The binder covers a mostly helical surface of dephospho-CoA kinase from Muribaculaceae. Leucine, valine, methionine and phenylalanine side chains give this surface a nonpolar character, with charged and polar residues beside them. The target sequence, which may be one domain of the enzyme, and the 64-residue starting minibinder are as follows.

Target: MASRLIAITGGIGSGKSVVSRILKVMGYAVYDTDTQARRLMNQSADVKARLVACFGPEIYHNGLLNAPRLSQIVFGNNEALSCLNGIVHPAVRCDLRQWAGRCQSRYAFVETALLYESRLCDIVDSIWKVTAPLTTRVQRVMARNGLTEAEVLARIEAQAAEDRVNEKTHIIVNDGIEALLPQVMRLLK

Starting binder: MKPTKEQLEAFKEYFAKLPYWFRVMLFVAAQGAGPEDEDEYADIDFGEVTDEEYERMYKAVYLQ

A model of the two together, with the target as the first chain:
């Protein structure tokens, strides 16, 4: 009846976007939480009203978010950042449910880096966690970004709260050795 | 007024803790681009962002 909702997640350097692209080429619908959070903040009257109530009307200019002004309010202020996330995360969950309800295929996918923080883990049926060995992830990020090993490791550590596996989780290995497509096909069965 | 080295590094550290979607919105705003241009920046890797680009974001937050 409703589509089976599958989260695609993974830490920095894992390559989760490659899995999402494979799925899009195969014709599956993929919800990008980052893009939709931005849309909701600029276009949802309810989200805008809640944000204005929390932070004041000056965070909007001509109906569009004034990101520098919102940054001034939340920078160094964990309570304000928590308030922001307390508005945006539920809005994304609601939007995702509506989007998934409109999907007509057996599977619908959501790509997110914030599976647990946003509590999307509670509404998905399955989780595909894209992984790679730590050394591979570090090498990829260093090569792509020109960062030192220490800088990359610090960024990986900052994402530690999202580095979990539960009973709904299936692992996809993106180590440059194992092919991704057979793993995706196996999970789709 | 330009940020000191210490101010810029503190800014980067806090910036890295923000949700990705928020970091994109701030980066786009600091470029002088509008929300309609955000799709052009949707795949930003903030490890590739230069100190000059971080300074523009810092200035957008603190010196407007």
């Amino acid at each position: 009846m409703a589509s089976r909702l599958i989260a695609i997640t993974g830490g920095i350097g894992s390559g989760k976007s490659v899995v999402s692209r494979i799925l899009k080429v195969m014709g599956y619908a993929v919800y990008d939480t980052d893009t939709q959070a931005r849309r909701l903040m600029n276009q949802s009257a309810d989200v805008k009203a809640r944000l204005v109530a929390c932070f004041g009307p000056e965070i909007y200019h001509n109906g569009l978010l004034n990101a520098p002004r919102l940054s001034q309010i939340v920078f160094g202020n964990n309570e304000a950042l928590s308030c922001l996330n307390g508005i945006v995360h539920p809005a994304v969950r609601c939007d995702l449910r509506q989007w998934a309800g409109r999907c007509q295929s057996r599977y619908a996918f959501v790509e997110t880096a914030l599976l647990y923080e946003s509590r999307l883990c509670d509404i998905v049926d399955s989780i595909w966690k894209v992984t790679a060995p730590l050394t591979t992830r570090v090498q990829r990020v260093m090569a792509r970004n020109g960062l030192t090993e220490a800088e990359v490791l610090a960024r990986i550590e900052a994402q530690a709260a999202e580095d979990r596996v539960n009973e709904k989780t299936h692992i996809i290995v993106n180590d440059g050795i194992e092919a991704l497509l057979p793993q995706v096909m196996r999970l789709l069965k | 007024m330009k940020p000191t080295k210490e101010q810029l590094e503190a800014f980067k550290e806090y910036f890295a803790k923000l949700p990705y979607w928020f970091r994109v919105m701030l980066f786009v705003a600091a470029q002088g681009a509008g929300p309609e241009d955000e799709d052009e920046y949707a795949d930003i890797d903030f490890g590739e962002v230069t100190d000059e680009e971080y300074e523009r974001m810092y200035k957008a937050v603190y010196l407007q």

Every structure and outcome here reflects how a computational model sees the interface, and none comes from an experiment.

At the start, the binder's second helix lays Trp21, Phe22, Met25 and Leu26 across target residues that include Arg38, Met41, Ala67 and Leu84. From the first helix, Phe11 and Tyr14 meet target Phe75. From the fourth, Ala60 and Val61 cover target Pro68, Ser71 and Gln72. Binder Glu38 forms a salt bridge with target Arg38, and binder Asp45 reaches target Arg144 and Asn145. Each mutant is made from, and compared with, the best design so far, which we call the incumbent.

W21H is predicted to weaken binding. In the incumbent, Trp21 extends from the second helix to target Asp34, Ala37, Arg38, Met41, Leu84 and Val88. With histidine there, the binder cannot be placed reliably, so we have no new contacts to read. Histidine is smaller and more polar than tryptophan, and it probably covers this largely nonpolar site less well. The starting design remains the incumbent.

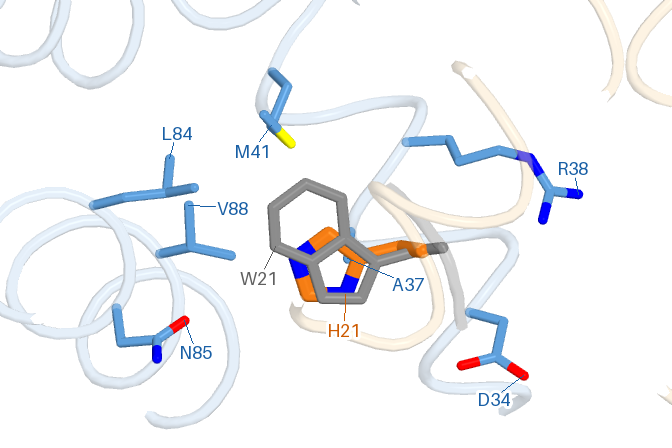
W21H is shown with the old side chain in gray, the new one in orange and target residues in blue, including Asp34, Arg38, Met41 and Val88. Each close-up shows one of several predicted models, with close polar atoms joined by dashes; the description keeps to bonds found in a majority of the models.

With Y14K, predicted binding becomes much stronger. Tyr14, in the first helix, lies against target Val74, Phe75 and Gly76 and donates a hydrogen bond to the Val74 backbone. Lys14 keeps only the contact with Phe75, while binder Val61 gains a contact with that same ring. Losing a hydrogen bond does not explain an improvement, but one possibility is that the slender, flexible lysine lets the binder settle around Phe75 better than a rigid ring does. The mutant becomes the incumbent.

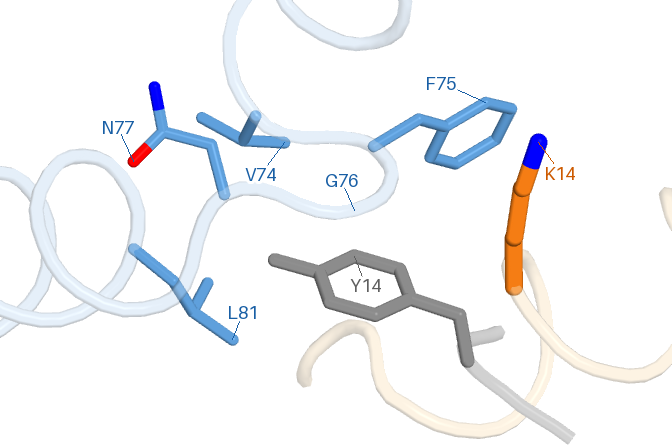
Y14K is shown beside target Val74, Phe75 and Gly76.

A29V leaves predicted binding about where it was. Ala29, in the second helix, rests against target Pro68, and valine does the same. The larger side chain seems to fit, but its added carbons find no new partner. The incumbent keeps alanine.

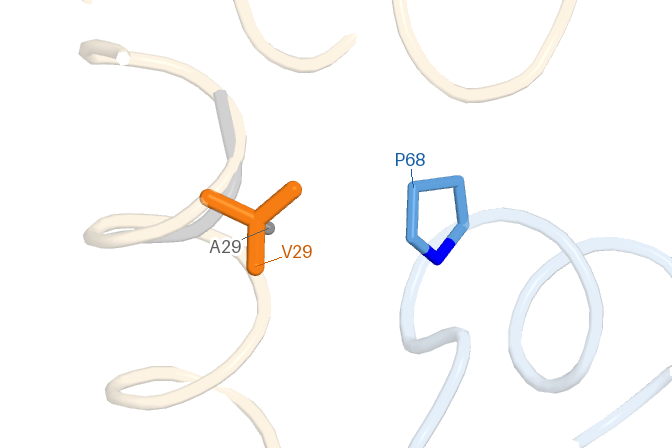
A29V is shown next to target Pro68.

The double change F15Y/K17M is predicted to weaken binding greatly. Both positions belong to the first helix and lie at the fringe of the interface, where Phe15 grazes target Phe75 and Lys17 grazes target Leu81. The mutant has no dependable bound arrangement, and such faint contacts hardly explain why. The added hydroxyl or the lost charge might disturb the binder's own packing, but this mutant cannot separate the two. Neither change is kept.

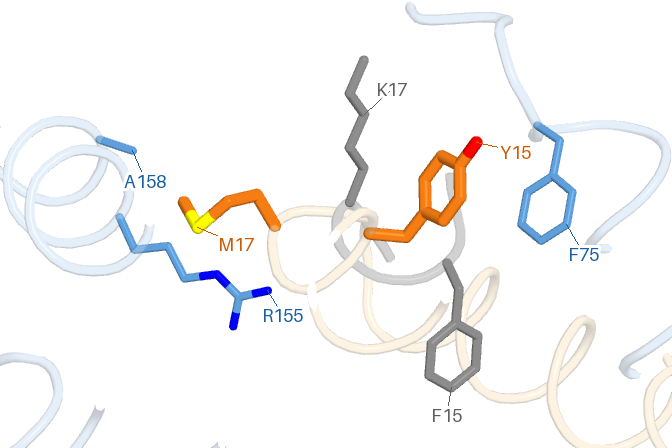
F15Y/K17M is laid onto the incumbent's pose, with target Phe75, Arg155 and Ala158 drawn.

For F11L, the prediction is a large loss of binding strength. Phe11, in the first helix, sits against target Phe75, and once it becomes leucine the binder's position on the target is uncertain. Leucine is also hydrophobic, but it is shorter and lacks a flat aromatic face. We can infer that this site depends on the reach or shape of the ring as well as its nonpolar character. Phe11 stays.

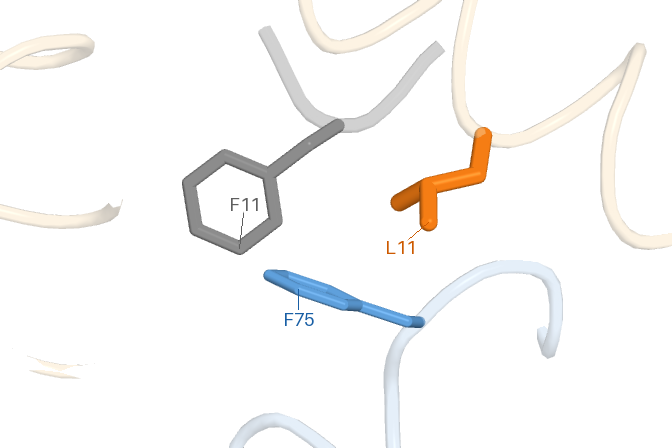
F11L is superimposed on the incumbent's pose near target Phe75.

G47D is predicted to strengthen binding. Gly47 lies in a binder loop and only brushes target Arg144, Asn145 and Gly146. Aspartate makes contact with target Asn145 and Leu147 and forms a salt bridge with Arg155. Elsewhere, binder Asp39 gains a salt bridge with target Arg38, while binder Asp45 loses its packing against Arg144. A carboxylate is a plausible match for this basic patch, and replacing glycine may also make the loop less floppy. The incumbent now carries Y14K/G47D.

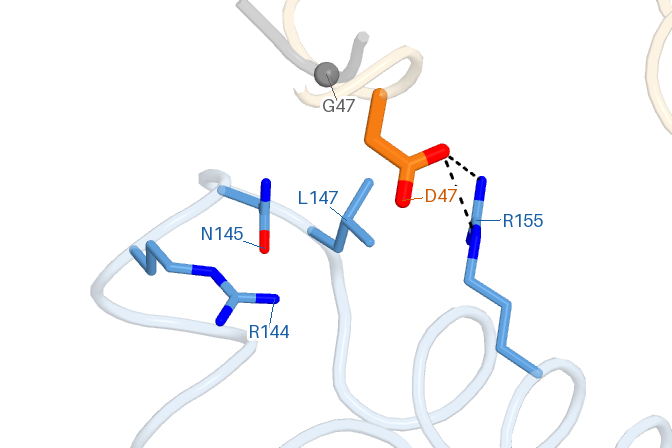
G47D is shown among target Arg144, Asn145, Leu147 and Arg155.

Modelled binding weakens sharply with P19L. Pro19 sits in the loop leading into the second helix and makes only glancing contact with target Leu81 and Asn85. The leucine mutant yields no trustworthy complex. Proline restricts the backbone and often suits the start of a helix, so the change may loosen this turn, or the branched leucine may fit poorly here. The contacts do not settle the matter, and the incumbent stands.

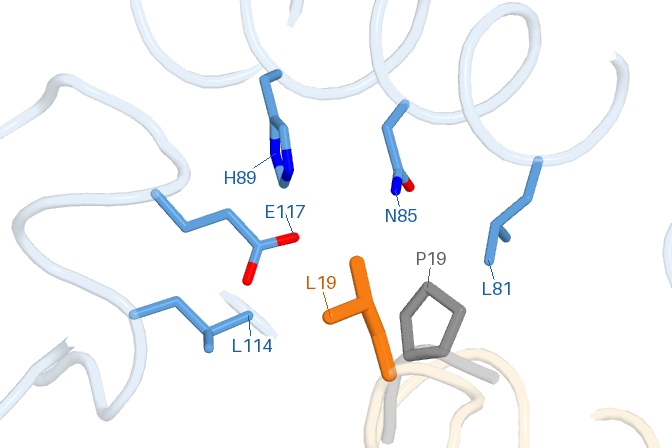
P19L is shown with target residues including Leu81, Asn85 and Glu117.

V61K is expected to weaken binding severely. Val61, in the fourth helix, nestles against target Ser71, Gln72 and Phe75, and its backbone makes a hydrogen bond to Gln72. With lysine, no reliable placement of the binder emerges. A likely reason is that a long, charged side chain is hard to accommodate where a compact, nonpolar one lay against the target. The change is dropped.

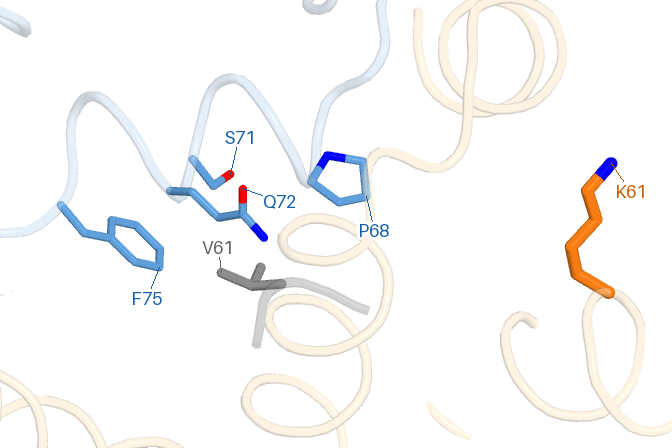
V61K is overlaid on the incumbent's pose, with target Pro68, Ser71, Gln72 and Phe75.

At the same position, V61T is predicted to weaken binding. Threonine has nearly the shape of valine and keeps the contacts with target Ser71, Gln72 and Phe75. It adds a hydrogen bond to Ser71, but the backbone hydrogen bond to Gln72 is gone. A hydroxyl must give up water to enter an interface, and the new bond may not repay that cost. Together with the lysine result, this suggests a preference for a nonpolar side chain. Val61 is retained.

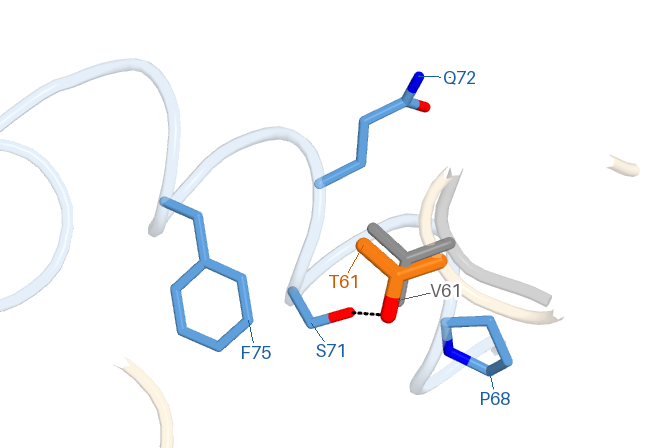
V61T is shown against target Pro68, Ser71, Gln72 and Phe75.

W21N brings a steep fall in predicted binding. The incumbent's tryptophan spans the target from Asp34 and Met41 to Leu84 and Val88, whereas the asparagine mutant cannot be positioned with any certainty. Asparagine is small, polar and without a ring. It fares worse than histidine, which fits the idea that this site needs a broad side chain with plenty of nonpolar surface. The incumbent is unchanged.

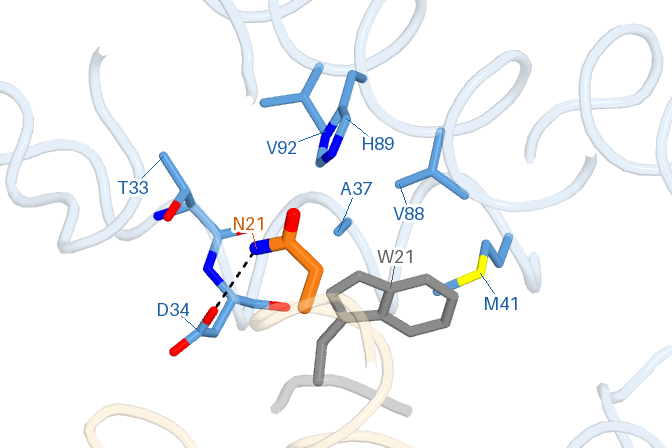
W21N is shown with target residues including Asp34, Ala37, Met41 and Val88.

Made together, W21Y/A33Y strengthen predicted binding. Tyr21 retains the tryptophan's contacts with target Asp34, Ala37, Arg38, Met41 and Val88, though it no longer reaches Leu84. Binder position 33, in a loop, has no lasting contact with the target as either alanine or tyrosine.

The surrounding interface also shifts. Binder Pro19, Leu26 and Pro35 gain contacts with target Leu81, Ser71 and Asn42, respectively, while binder Tyr20, Phe22 and Val61 lose theirs with target Asp34, Leu84 and Ser71. Tyrosine appears large enough for the site at position 21, but Tyr33 could act through the binder's own structure, so neither change can take the credit alone. Both enter the incumbent.

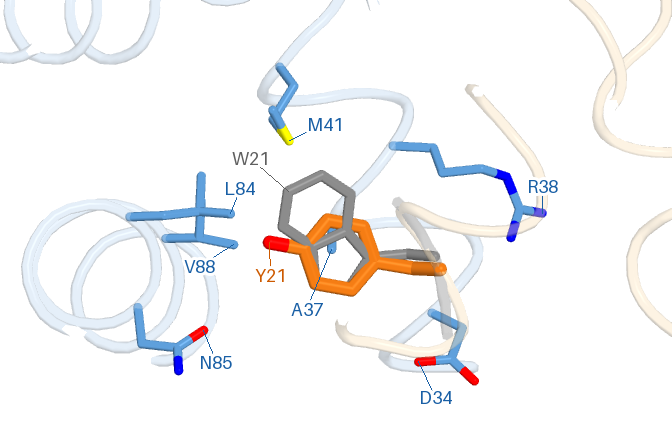
W21Y is shown with target residues including Asp34, Arg38, Met41, Leu84 and Val88.

F15M/D47W makes little difference to predicted binding. In the first helix, Met15 makes firmer contact with target Phe75 than Phe15 did. In the loop, Trp47 lies against target Leu147 and Arg155, giving up the aspartate's salt bridge and its contact with Asn145. New packing may offset the lost charge pair, or both changes may be nearly neutral. Neither is carried forward.

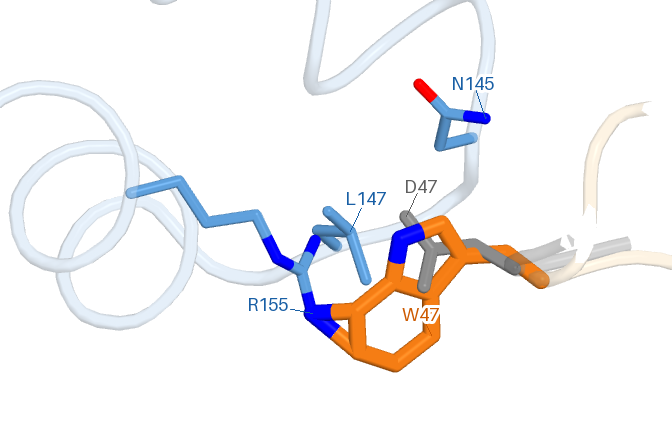
D47W is shown beside target Asn145, Leu147 and Arg155.

With K17E/P19Q, computed binding holds roughly steady. Binder position 17 only skims target Leu81, whichever charge it carries. Gln19 trades the proline's contact with Leu81 for a hydrogen bond to target Glu117. Proline is therefore dispensable, at least in this setting. The earlier leucine result may reflect that particular side chain, which cannot form a compensating hydrogen bond. The incumbent keeps Lys17 and Pro19.

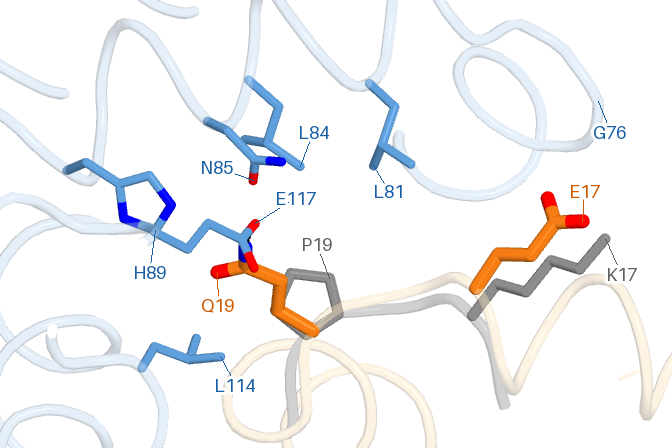
K17E/P19Q is shown with target residues including Leu81, Asn85 and Glu117.

D47Q has no clear effect on predicted binding. Glutamine still touches target Asn145 but loses both the contact with Leu147 and the salt bridge with Arg155. Because this is a single change, it argues that the salt bridge is not essential. Aspartate, glutamine and tryptophan (the last alongside F15M) all fare similarly, so the gain from G47D may owe more to replacing glycine than to adding a charge. Asp47 remains.

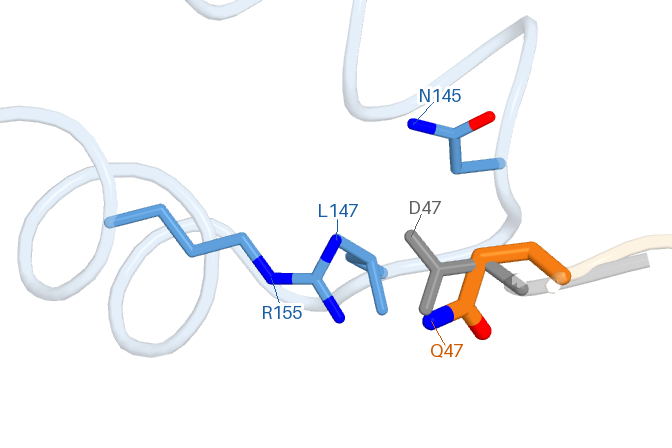
D47Q is shown near target Asn145, Leu147 and Arg155.

K14Y/V24W is predicted to weaken binding substantially. The restored Tyr14 touches target Phe75 and Gly76, where lysine touches only Phe75, but its original hydrogen bond to Val74 does not return. In the second helix, Trp24 meets target Arg38, as valine did. Binder Phe15, Tyr20 and Phe22 gain contacts with target Phe75, Asp34 and Leu84, respectively, while binder Pro19, Tyr21 and Met25 lose theirs with target Leu81, Arg38 and Met41. The added bulk may shift how the second helix sits. The result agrees with the earlier preference for lysine at position 14, although Trp24 may also contribute. Both changes are discarded.

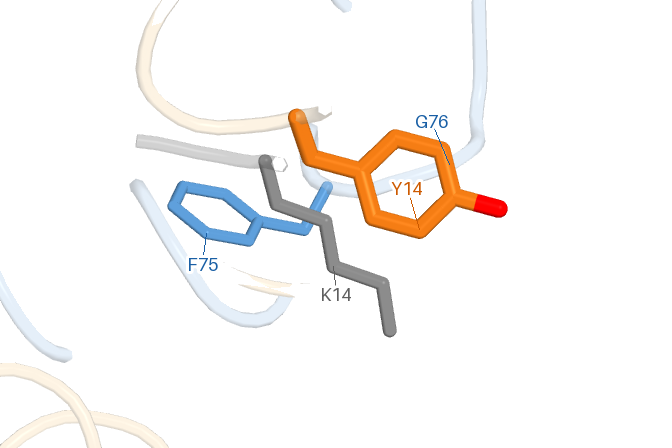
K14Y is shown next to target Phe75 and Gly76.

The best design overall carries Y14K/W21Y/A33Y/G47D. Its interface is modelled with confidence, and it is predicted to bind much more strongly than the starting design.

Final binder: MKPTKEQLEAFKEKFAKLPYYFRVMLFVAAQGYGPEDEDEYADIDFDEVTDEEYERMYKAVYLQ

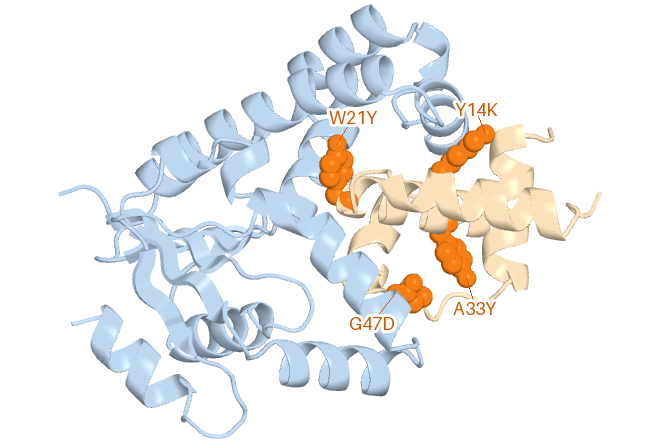
The whole final complex is shown with the target in pale blue, the binder in pale orange and the side chains that differ from the start as orange spheres.

Against this target, the predictions favor a large aromatic side chain at binder position 21, facing target Ala37, Arg38, Met41 and Val88. Tryptophan serves, as does tyrosine (tested only together with Tyr33), while histidine and especially asparagine are best avoided. Binder Phe22, Met25 and Leu26 continue this nonpolar face, although no mutant tests them, and position 29 accepts alanine or valine.

Around target Phe75, the predictions favor phenylalanine over leucine at binder position 11, lysine over tyrosine at 14, and a compact, nonpolar valine over threonine or lysine at 61. They disfavor leucine at position 19 and the F15Y/K17M pair, even though those sites lie at the edge of the interface.

In the modelled complex, binder Asp39, Asp45 and Asp47 pair with target Arg38, Arg144 and Arg155. Of these binder positions only 47 is tested, and there the predictions favor a residue with a side chain over glycine, without requiring a negative charge.